# Editing a minibinder against a Clostridium immunity protein

The target is an Immunity protein 30 domain-containing protein from Clostridium.

Target sequence: MQNNVDKLFIRLAKLFRTIEESGLTNVKLIEEKDIIDEFYNKSVSMVLRGKIPEHIDLILSFELTRAIRDNFDDEVIQCLILVKKLIEPIRNLKYDNIIEFAKVWASTEVYHEINDEILQKYVQRDFERGD

Starting binder: NKKELTPEEFKALKRKVIVKLMEDGSPEDPEKGIKTGRDFIKELKKYKDPEIKELIAFAEDFIRRLEN

In silico complex, binder last:
């Protein structure tokens, strides 16, 4: 069983993989079912349109503040914060930020899936070159 | 003077703790998140509510994950 935080980490890791391997032009928005999906799509859309990081952060901060005021569940708020914190590292191809945040905030099972499978290629590549 | 919270006050406090820990709990500066967690634990210990014990445990686990 995966909660929304775990599902989001999987999605963000796959977003990184798409950008790194195929470029931004191959990134697709998801079908929206809830506010997490909407916030994800808004964030990704701003990256695709080339908005500067300060504008993205400001817009996402307003939306997050509104979500906090509107009494969304703690898990939803956690997901919105994670999107806000990780969208720029993902744009800048910083896979290690995704892994390190998952280490703190995701289940152990999902952390290992991200580190050992979804992003394993980049972890191994950098280990071999960092020698 | 009394260290008891209404349900709405507890909910607001819990959210404040979660949000600030996530904001400060960054792999780039783990010491900041650890300090924030410790500061919250000290503040949270002023309350007697049973739910506060769970929030303290959450902050302690958060610190432990950052230290590793």
């Amino acid at each position: 069983m995966q909660n929304n935080v775990d599902k989001l980490f999987i999605r963000l890791a796959k977003l990184f993989r798409t950008i790194e391997e195929s470029g931004l032009t191959n990134v697709k928005l998801i079908e929206e079912k809830d506010i997490i999906d909407e916030f994800y799509n808004k964030s990704v859309s701003m990256v695709l349109r080339g908005k500067i990081p300060e504008h993205i952060d400001l817009i996402l901060s307003f939306e997050l503040t509104r979500a906090i005021r509107d009494n969304f569940d703690d898990e939803v708020i956690q997901c919105l914060i994670l999107v806000k914190k990780l969208i720029e590292p993902i744009r800048n191809l910083k896979y290690d930020n995704i892994i390190e945040f998952a280490k703190v905030w995701a289940s152990t099972e999902v952390y290992h899936e991200i580190n050992d499978e979804i992003l394993q290629k980049y972890v191994q590549r950098d280990f071999e070159r960092g020698d | 003077n009394k260290k008891e919270l209404t349900p709405e006050e507890f909910k607001a406090l819990k959210r404040k703790v979660i949000v600030k820990l996530m904001e400060d709990g960054s792999p780039e500066d783990p010491e900041k998140g650890i300090k924030t967690g410790r500061d919250f634990i000290k503040e949270l210990k002023k309350y007697k509510d049973p739910e506060i014990k769970e929030l303290i445990a959450f902050a302690e686990d958060f610190i432990r994950r950052l230290e590793n």

All structures and binding outcomes here were predicted by computer, not measured.

## Mutant 1

When phenylalanine in place of Leu21 and isoleucine in place of Arg65 were modeled, the complex was destabilized relative to the starting design, the first baseline. No reliable pose emerged. Arg65 had hydrogen-bonded to the backbone of target Val104 and Ala106, which isoleucine's side chain cannot do, though either edit could have been responsible.

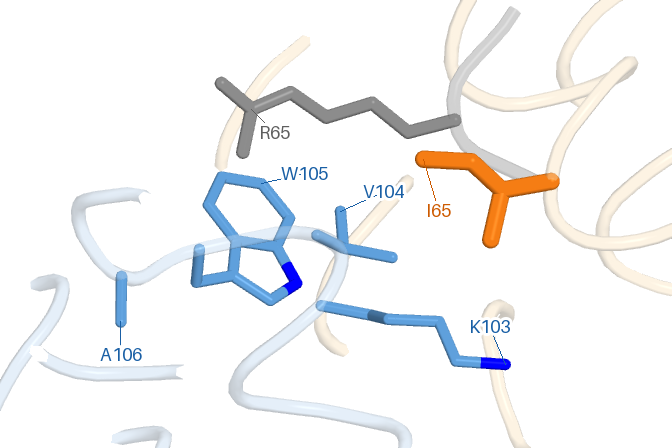
Isoleucine (orange) in place of Arg65 (gray), with target residues Lys103 to Ala106 (blue). Only one of the repeated predictions is pictured each time, with dashes for its possible hydrogen bonds; a bond that most other predictions lack is treated as absent in the text.

## Mutant 2

Per the model, alanine in place of Met22 probably left affinity about unchanged. Methionine had reached target Gln78, Ile81, Leu82 and Trp105, while alanine kept only Ile81 and Trp105. The long side chain seemed dispensable, but the baseline stood.

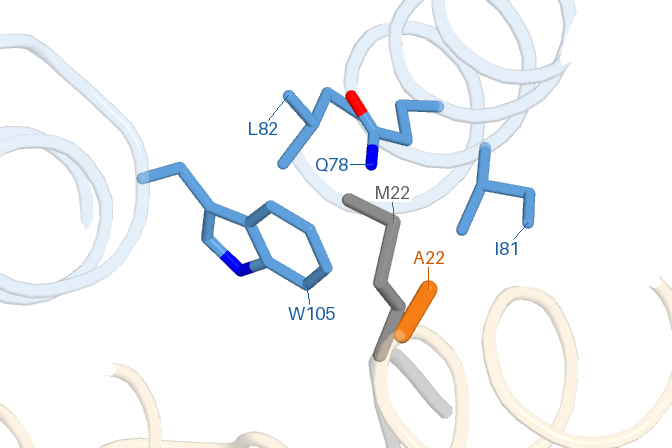
Alanine in place of Met22, with target Gln78, Ile81, Leu82 and Trp105.

## Mutant 3

It would seem that methionine in place of Lys14 and glutamine in place of Arg15 left predicted affinity lower. Both original residues had formed salt bridges with target Asp74. Removing their positive charges may explain why the model could not place this mutant with confidence.

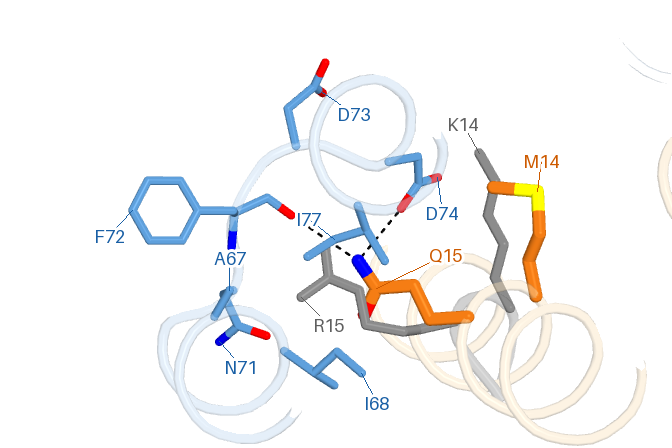
Methionine in place of Lys14 and glutamine in place of Arg15, with target Ile68, Phe72 and Asp74.

## Mutant 4

Modeling asparagine in place of Leu21 and leucine in place of Met22 destabilized the complex and left its pose uncertain. Leu21 had only grazed target Trp105, while Met22 had lain against it. Asparagine suits helices poorly and branched leucine might fit awkwardly, but their effects could not be separated.

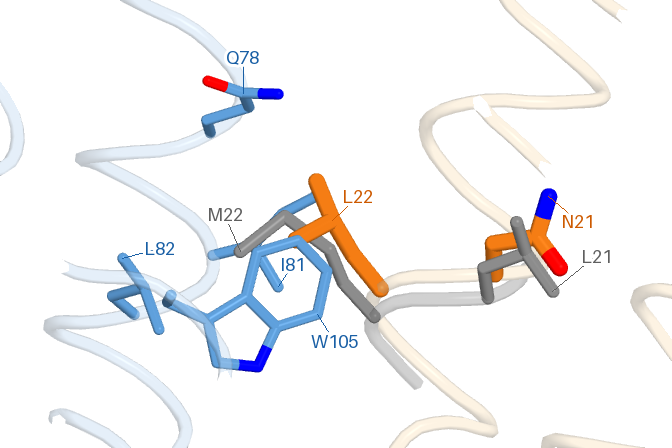
Asparagine in place of Leu21 and leucine in place of Met22, with target Gln78, Ile81 and Trp105.

## Mutant 5

According to the model, isoleucine in place of Phe62 probably boosted affinity greatly. Both side chains, on the binder's third helix, rested against target Val104 and Trp105. Elsewhere, binder Gly25 gained a backbone hydrogen bond to Trp105, and binder Val19 reached target Ile68. Perhaps the smaller side chain let the binder settle more snugly. This became the baseline.

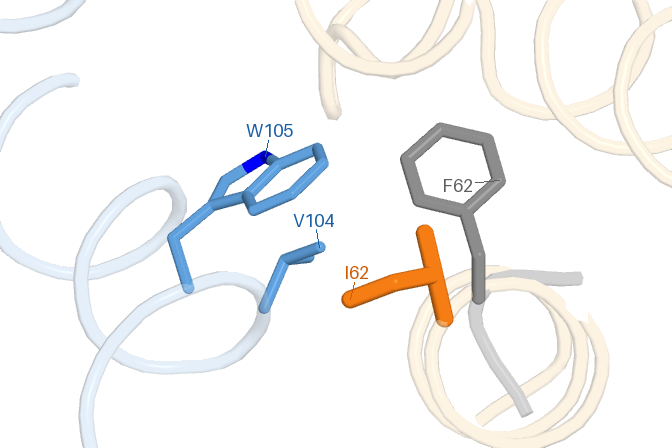
Isoleucine in place of Phe62, with target Val104 and Trp105.

## Mutant 6

Glutamate in place of Arg15 appeared to leave predicted affinity far lower. From the first helix, arginine had paired with target Asp74, hydrogen-bonded to the backbone of Ile68 and Phe72, and touched Ile68 and Ile77. Glutamate lost all this and put a negative charge beside Asp74, likely turning attraction into repulsion.

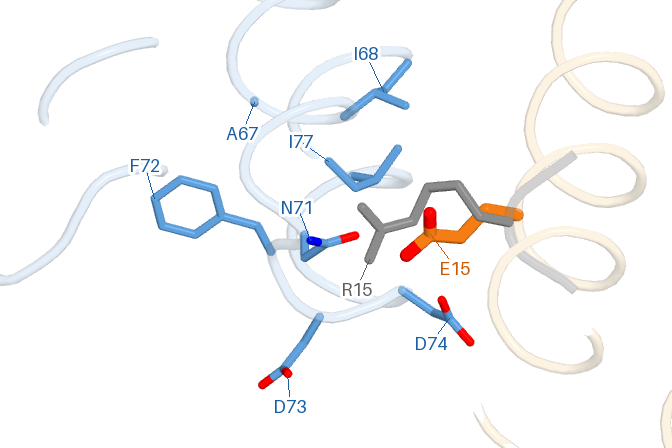
Glutamate in place of Arg15, with target Ile68, Phe72, Asp74 and Ile77.

## Mutant 7

When alanine in place of Met22 and phenylalanine in place of Glu28 were modeled, the complex was stabilized. Glu28, in a binder loop, had hydrogen-bonded to target Asn97; the new ring lay against Asn97, Glu100 and Phe101. Ala22 touched only target Ile81, and binder Lys14 lost its salt bridge. Since the alanine edit had been neutral earlier, the ring's broader packing was the likelier cause, though it was never tested alone. Both edits entered the baseline.

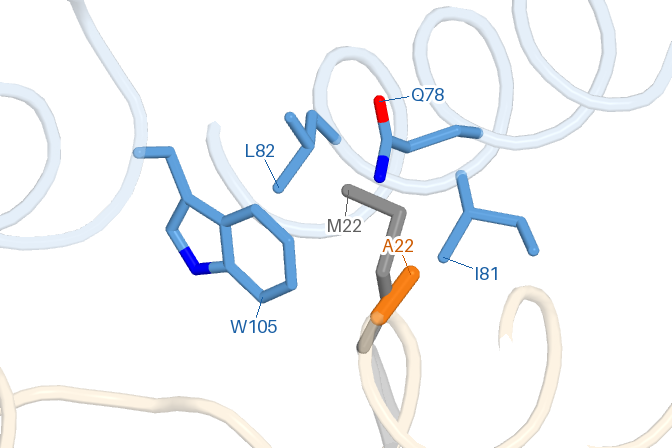
Alanine in place of Met22, with target Gln78, Ile81, Leu82 and Trp105.

## Mutant 8

Per the model, leucine in place of Ile18 and glutamine in place of Glu23 probably lowered affinity. Leu18 stayed against target Asp74 but traded packing with Gln78 for a backbone hydrogen bond. Gln23 kept glutamate's contacts with target Ile81 and Lys85, but lacked a negative charge near that lysine. Either difference might have mattered.

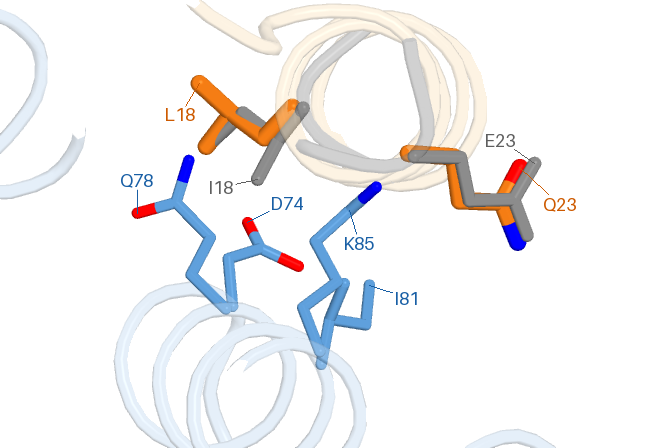
Leucine in place of Ile18 and glutamine in place of Glu23, with target Asp74, Gln78, Ile81 and Lys85.

## Mutant 9

It would seem that tryptophan in place of Arg15 and methionine in place of Glu23 left predicted affinity much lower. Met23 preserved the old contacts. Trp15 covered target Ile68, Asp74 and Ile77 but gave up the Asp74 salt bridge and the hydrogen bond to Phe72. As with glutamine and glutamate at position 15, lost positive charge was a plausible cause.

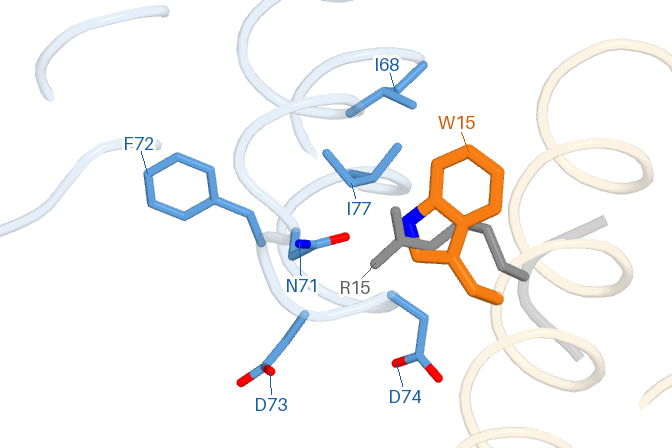
Tryptophan in place of Arg15, with target Ile68, Phe72, Asp74 and Ile77.

## Mutant 10

With phenylalanine in place of Gly25, the modeled complex was severely destabilized, and no dependable pose was found. This loop glycine had hydrogen-bonded through its backbone to target Trp105. A bulky ring may have blocked that close approach, or the loop may have needed glycine's flexibility.

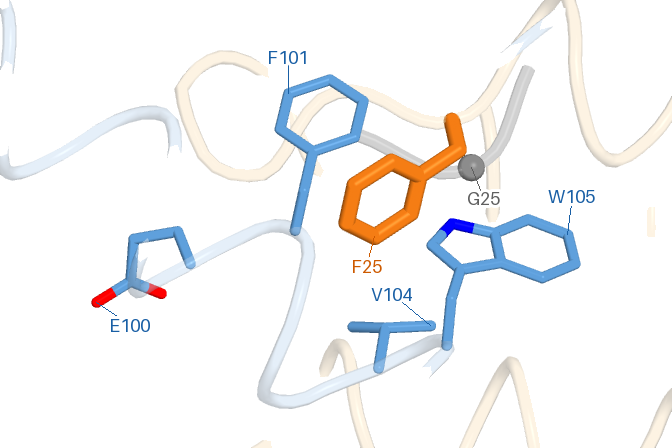
Phenylalanine in place of Gly25, with target Phe101, Val104 and Trp105.

## Mutant 11

In the model, methionine in place of Leu21 probably made little difference to affinity. Both hydrophobic side chains merely brushed target Trp105, so there seemed little to gain or lose. The baseline kept leucine.

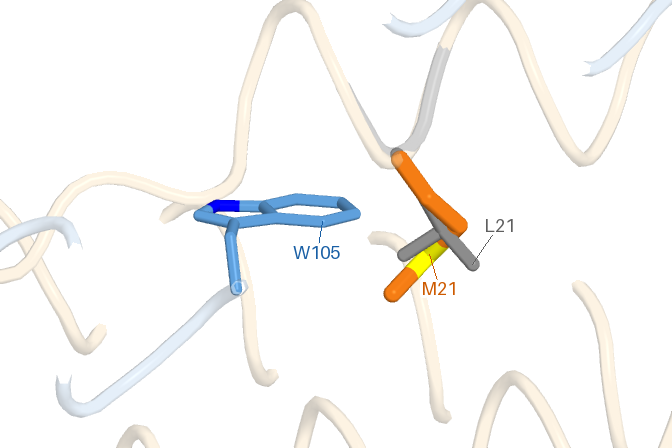
Methionine in place of Leu21, with target Trp105.

## Mutant 12

Tryptophan in place of Ser26 and tryptophan in place of Arg65 appeared to leave predicted affinity far lower, with no trustworthy pose. Ser26 had sat against target Phe101, and Arg65 had bonded to the backbone of Val104 and Ala106. Crowding at either site, or the loss of those bonds, could explain it.

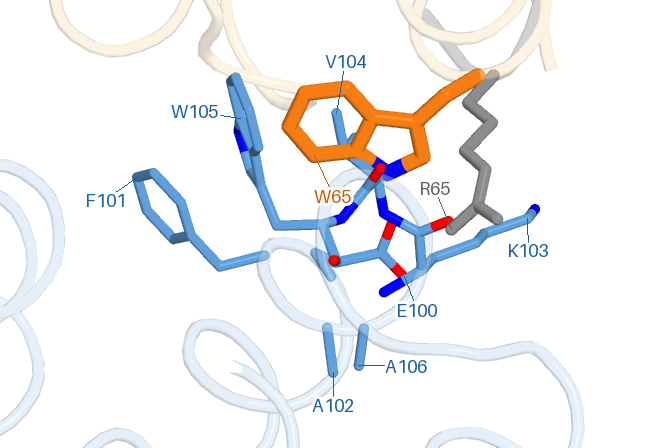
Tryptophan in place of Arg65, laid onto the earlier design's pose, with target Val104, Trp105 and Ala106.

## Mutant 13

When aspartate in place of Ser26 was modeled, the complex was essentially unaffected. Aspartate touched target Phe101 as serine had, suggesting that this loop position tolerated another small polar residue. Binder Phe28 also reached target Asp96, without evident benefit. Serine stayed.

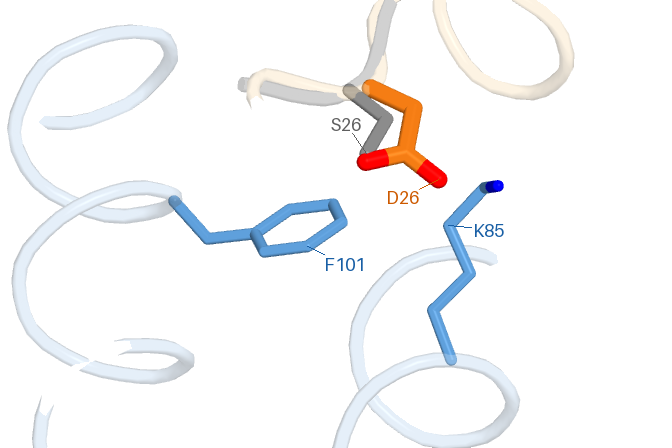
Aspartate in place of Ser26, with target Lys85 and Phe101.

## Mutant 14

Per the model, glycine in place of Pro27 and lysine in place of Arg64 probably lowered affinity sharply. Neither residue at position 64 held a lasting target contact. Proline had nestled against target Glu100, Phe101 and Val104, whereas glycine made only a backbone hydrogen bond to Glu100, and binder Phe28 lost touch with Phe101. Losing proline's ring and rigidity was the likelier cause, though it was not isolated.

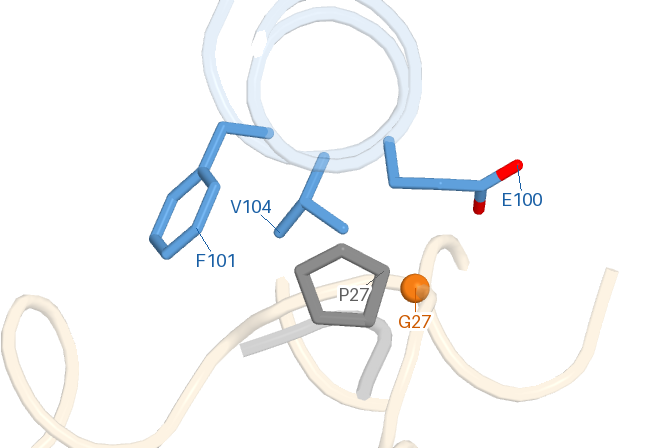
Glycine in place of Pro27, with target Glu100, Phe101 and Val104.

## Mutant 15

It would seem that methionine in place of Leu21 and isoleucine in place of Arg65 left predicted affinity much lower, and the pose could not be resolved. The methionine edit alone had been neutral on this baseline. That pointed to position 65, where isoleucine could not replace arginine's hydrogen bonds to the target backbone.

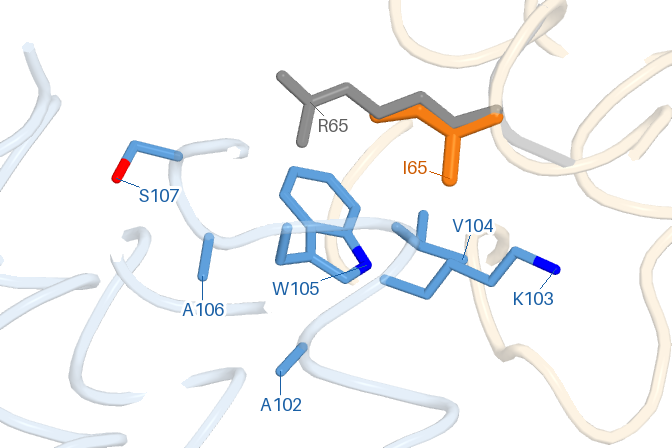
Isoleucine in place of Arg65, laid onto the earlier design's pose, with target Val104, Trp105 and Ala106.

## Mutant 16

Modeling aspartate in place of Ala22 destabilized the complex. Aspartate kept alanine's contact with target Ile81, added Gln78 and Trp105, and made a backbone hydrogen bond to Lys85. Despite the extra contacts, a charge was probably costly in this largely hydrophobic patch, which had accepted both methionine and alanine.

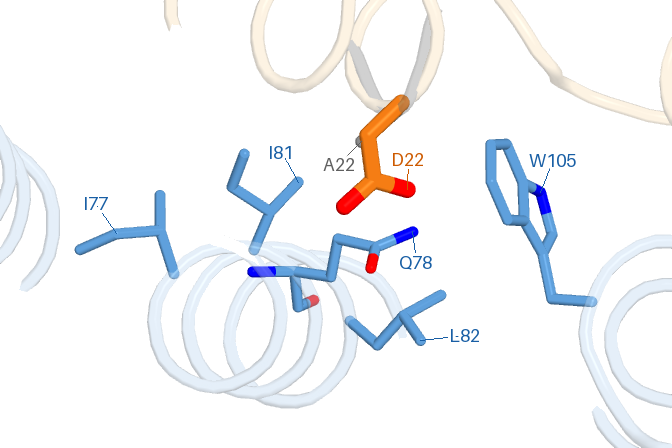
Aspartate in place of Ala22, with target Gln78, Ile81 and Trp105.

## Mutant 17

According to the model, arginine in place of Lys14 and arginine in place of Lys45 probably boosted affinity. Lys14 had hardly reached target Asp74 and Glu75, while arginine's broad charged tip formed salt bridges with both. Position 45, on the second helix, had no persistent target contact either way, so Arg14 was the likelier contributor, though untested alone. Both edits joined the baseline.

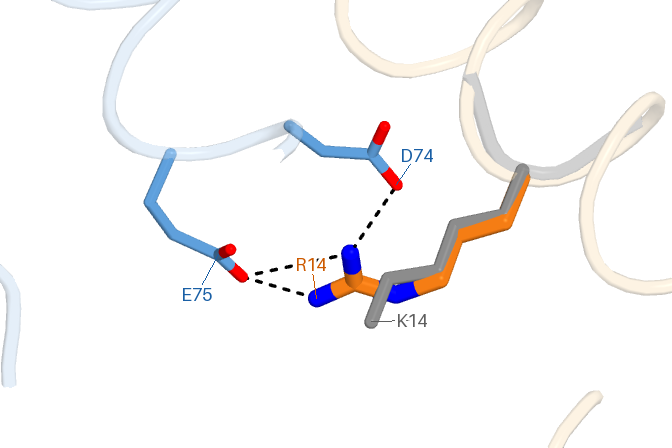
Arginine in place of Lys14, with target Asp74 and Glu75.

## Mutant 18

Phenylalanine in place of Gly25, tried on the updated baseline, again appeared to leave predicted affinity far lower. No credible pose formed, reinforcing the idea that the loop needed glycine to approach target Trp105.

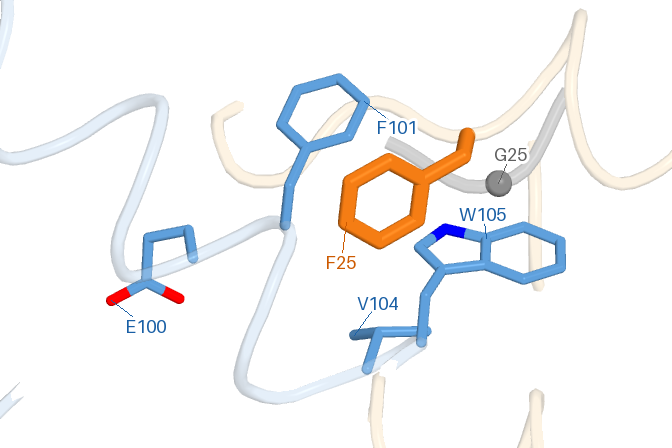
Phenylalanine in place of Gly25, with target Glu100, Phe101, Val104 and Trp105.

## What the predictions favor

Mutant 17 was the best design, with a confidently modeled interface and far better predicted binding than the start. It carried Arg14, Ala22, Phe28, Arg45 and Ile62.

Final binder: NKKELTPEEFKALRRKVIVKLAEDGSPFDPEKGIKTGRDFIKELRKYKDPEIKELIAFAEDIIRRLEN

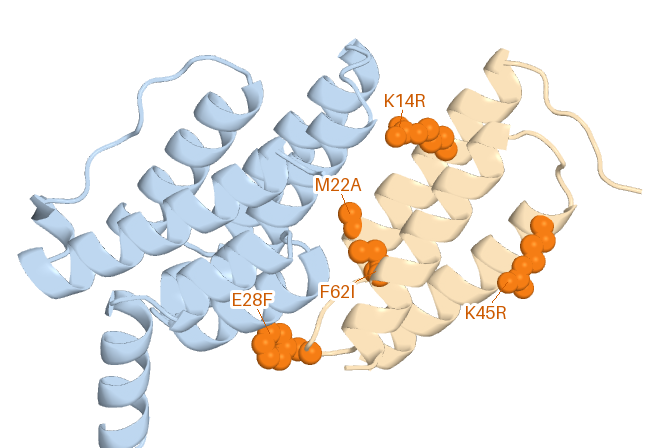
The final complex, with the target pale blue, the binder pale orange and side chains that differ from the start as orange spheres.

The predictions favor positive charge facing target Asp74 and Glu75, supplied by arginines at binder positions 14 and 15. Along the same helix, Ile18, Val19 and an uncharged residue at 22 cover target Gln78 and Ile81, while the backbone at 22 and 23 bonds to Lys85.

In the binder's loop, they favor Gly25 beside target Trp105, a small residue at 26, and the rings of Pro27 and Phe28 against Glu100 and Phe101. On the third helix, they favor isoleucine over phenylalanine at 62, joining Phe58 against target Trp105, and Arg65 to bond with the backbone of Val104 and Ala106.

They argue against negative charge at binder position 15 or 22, bulk at 25, and giving up Arg15, Pro27 or Arg65.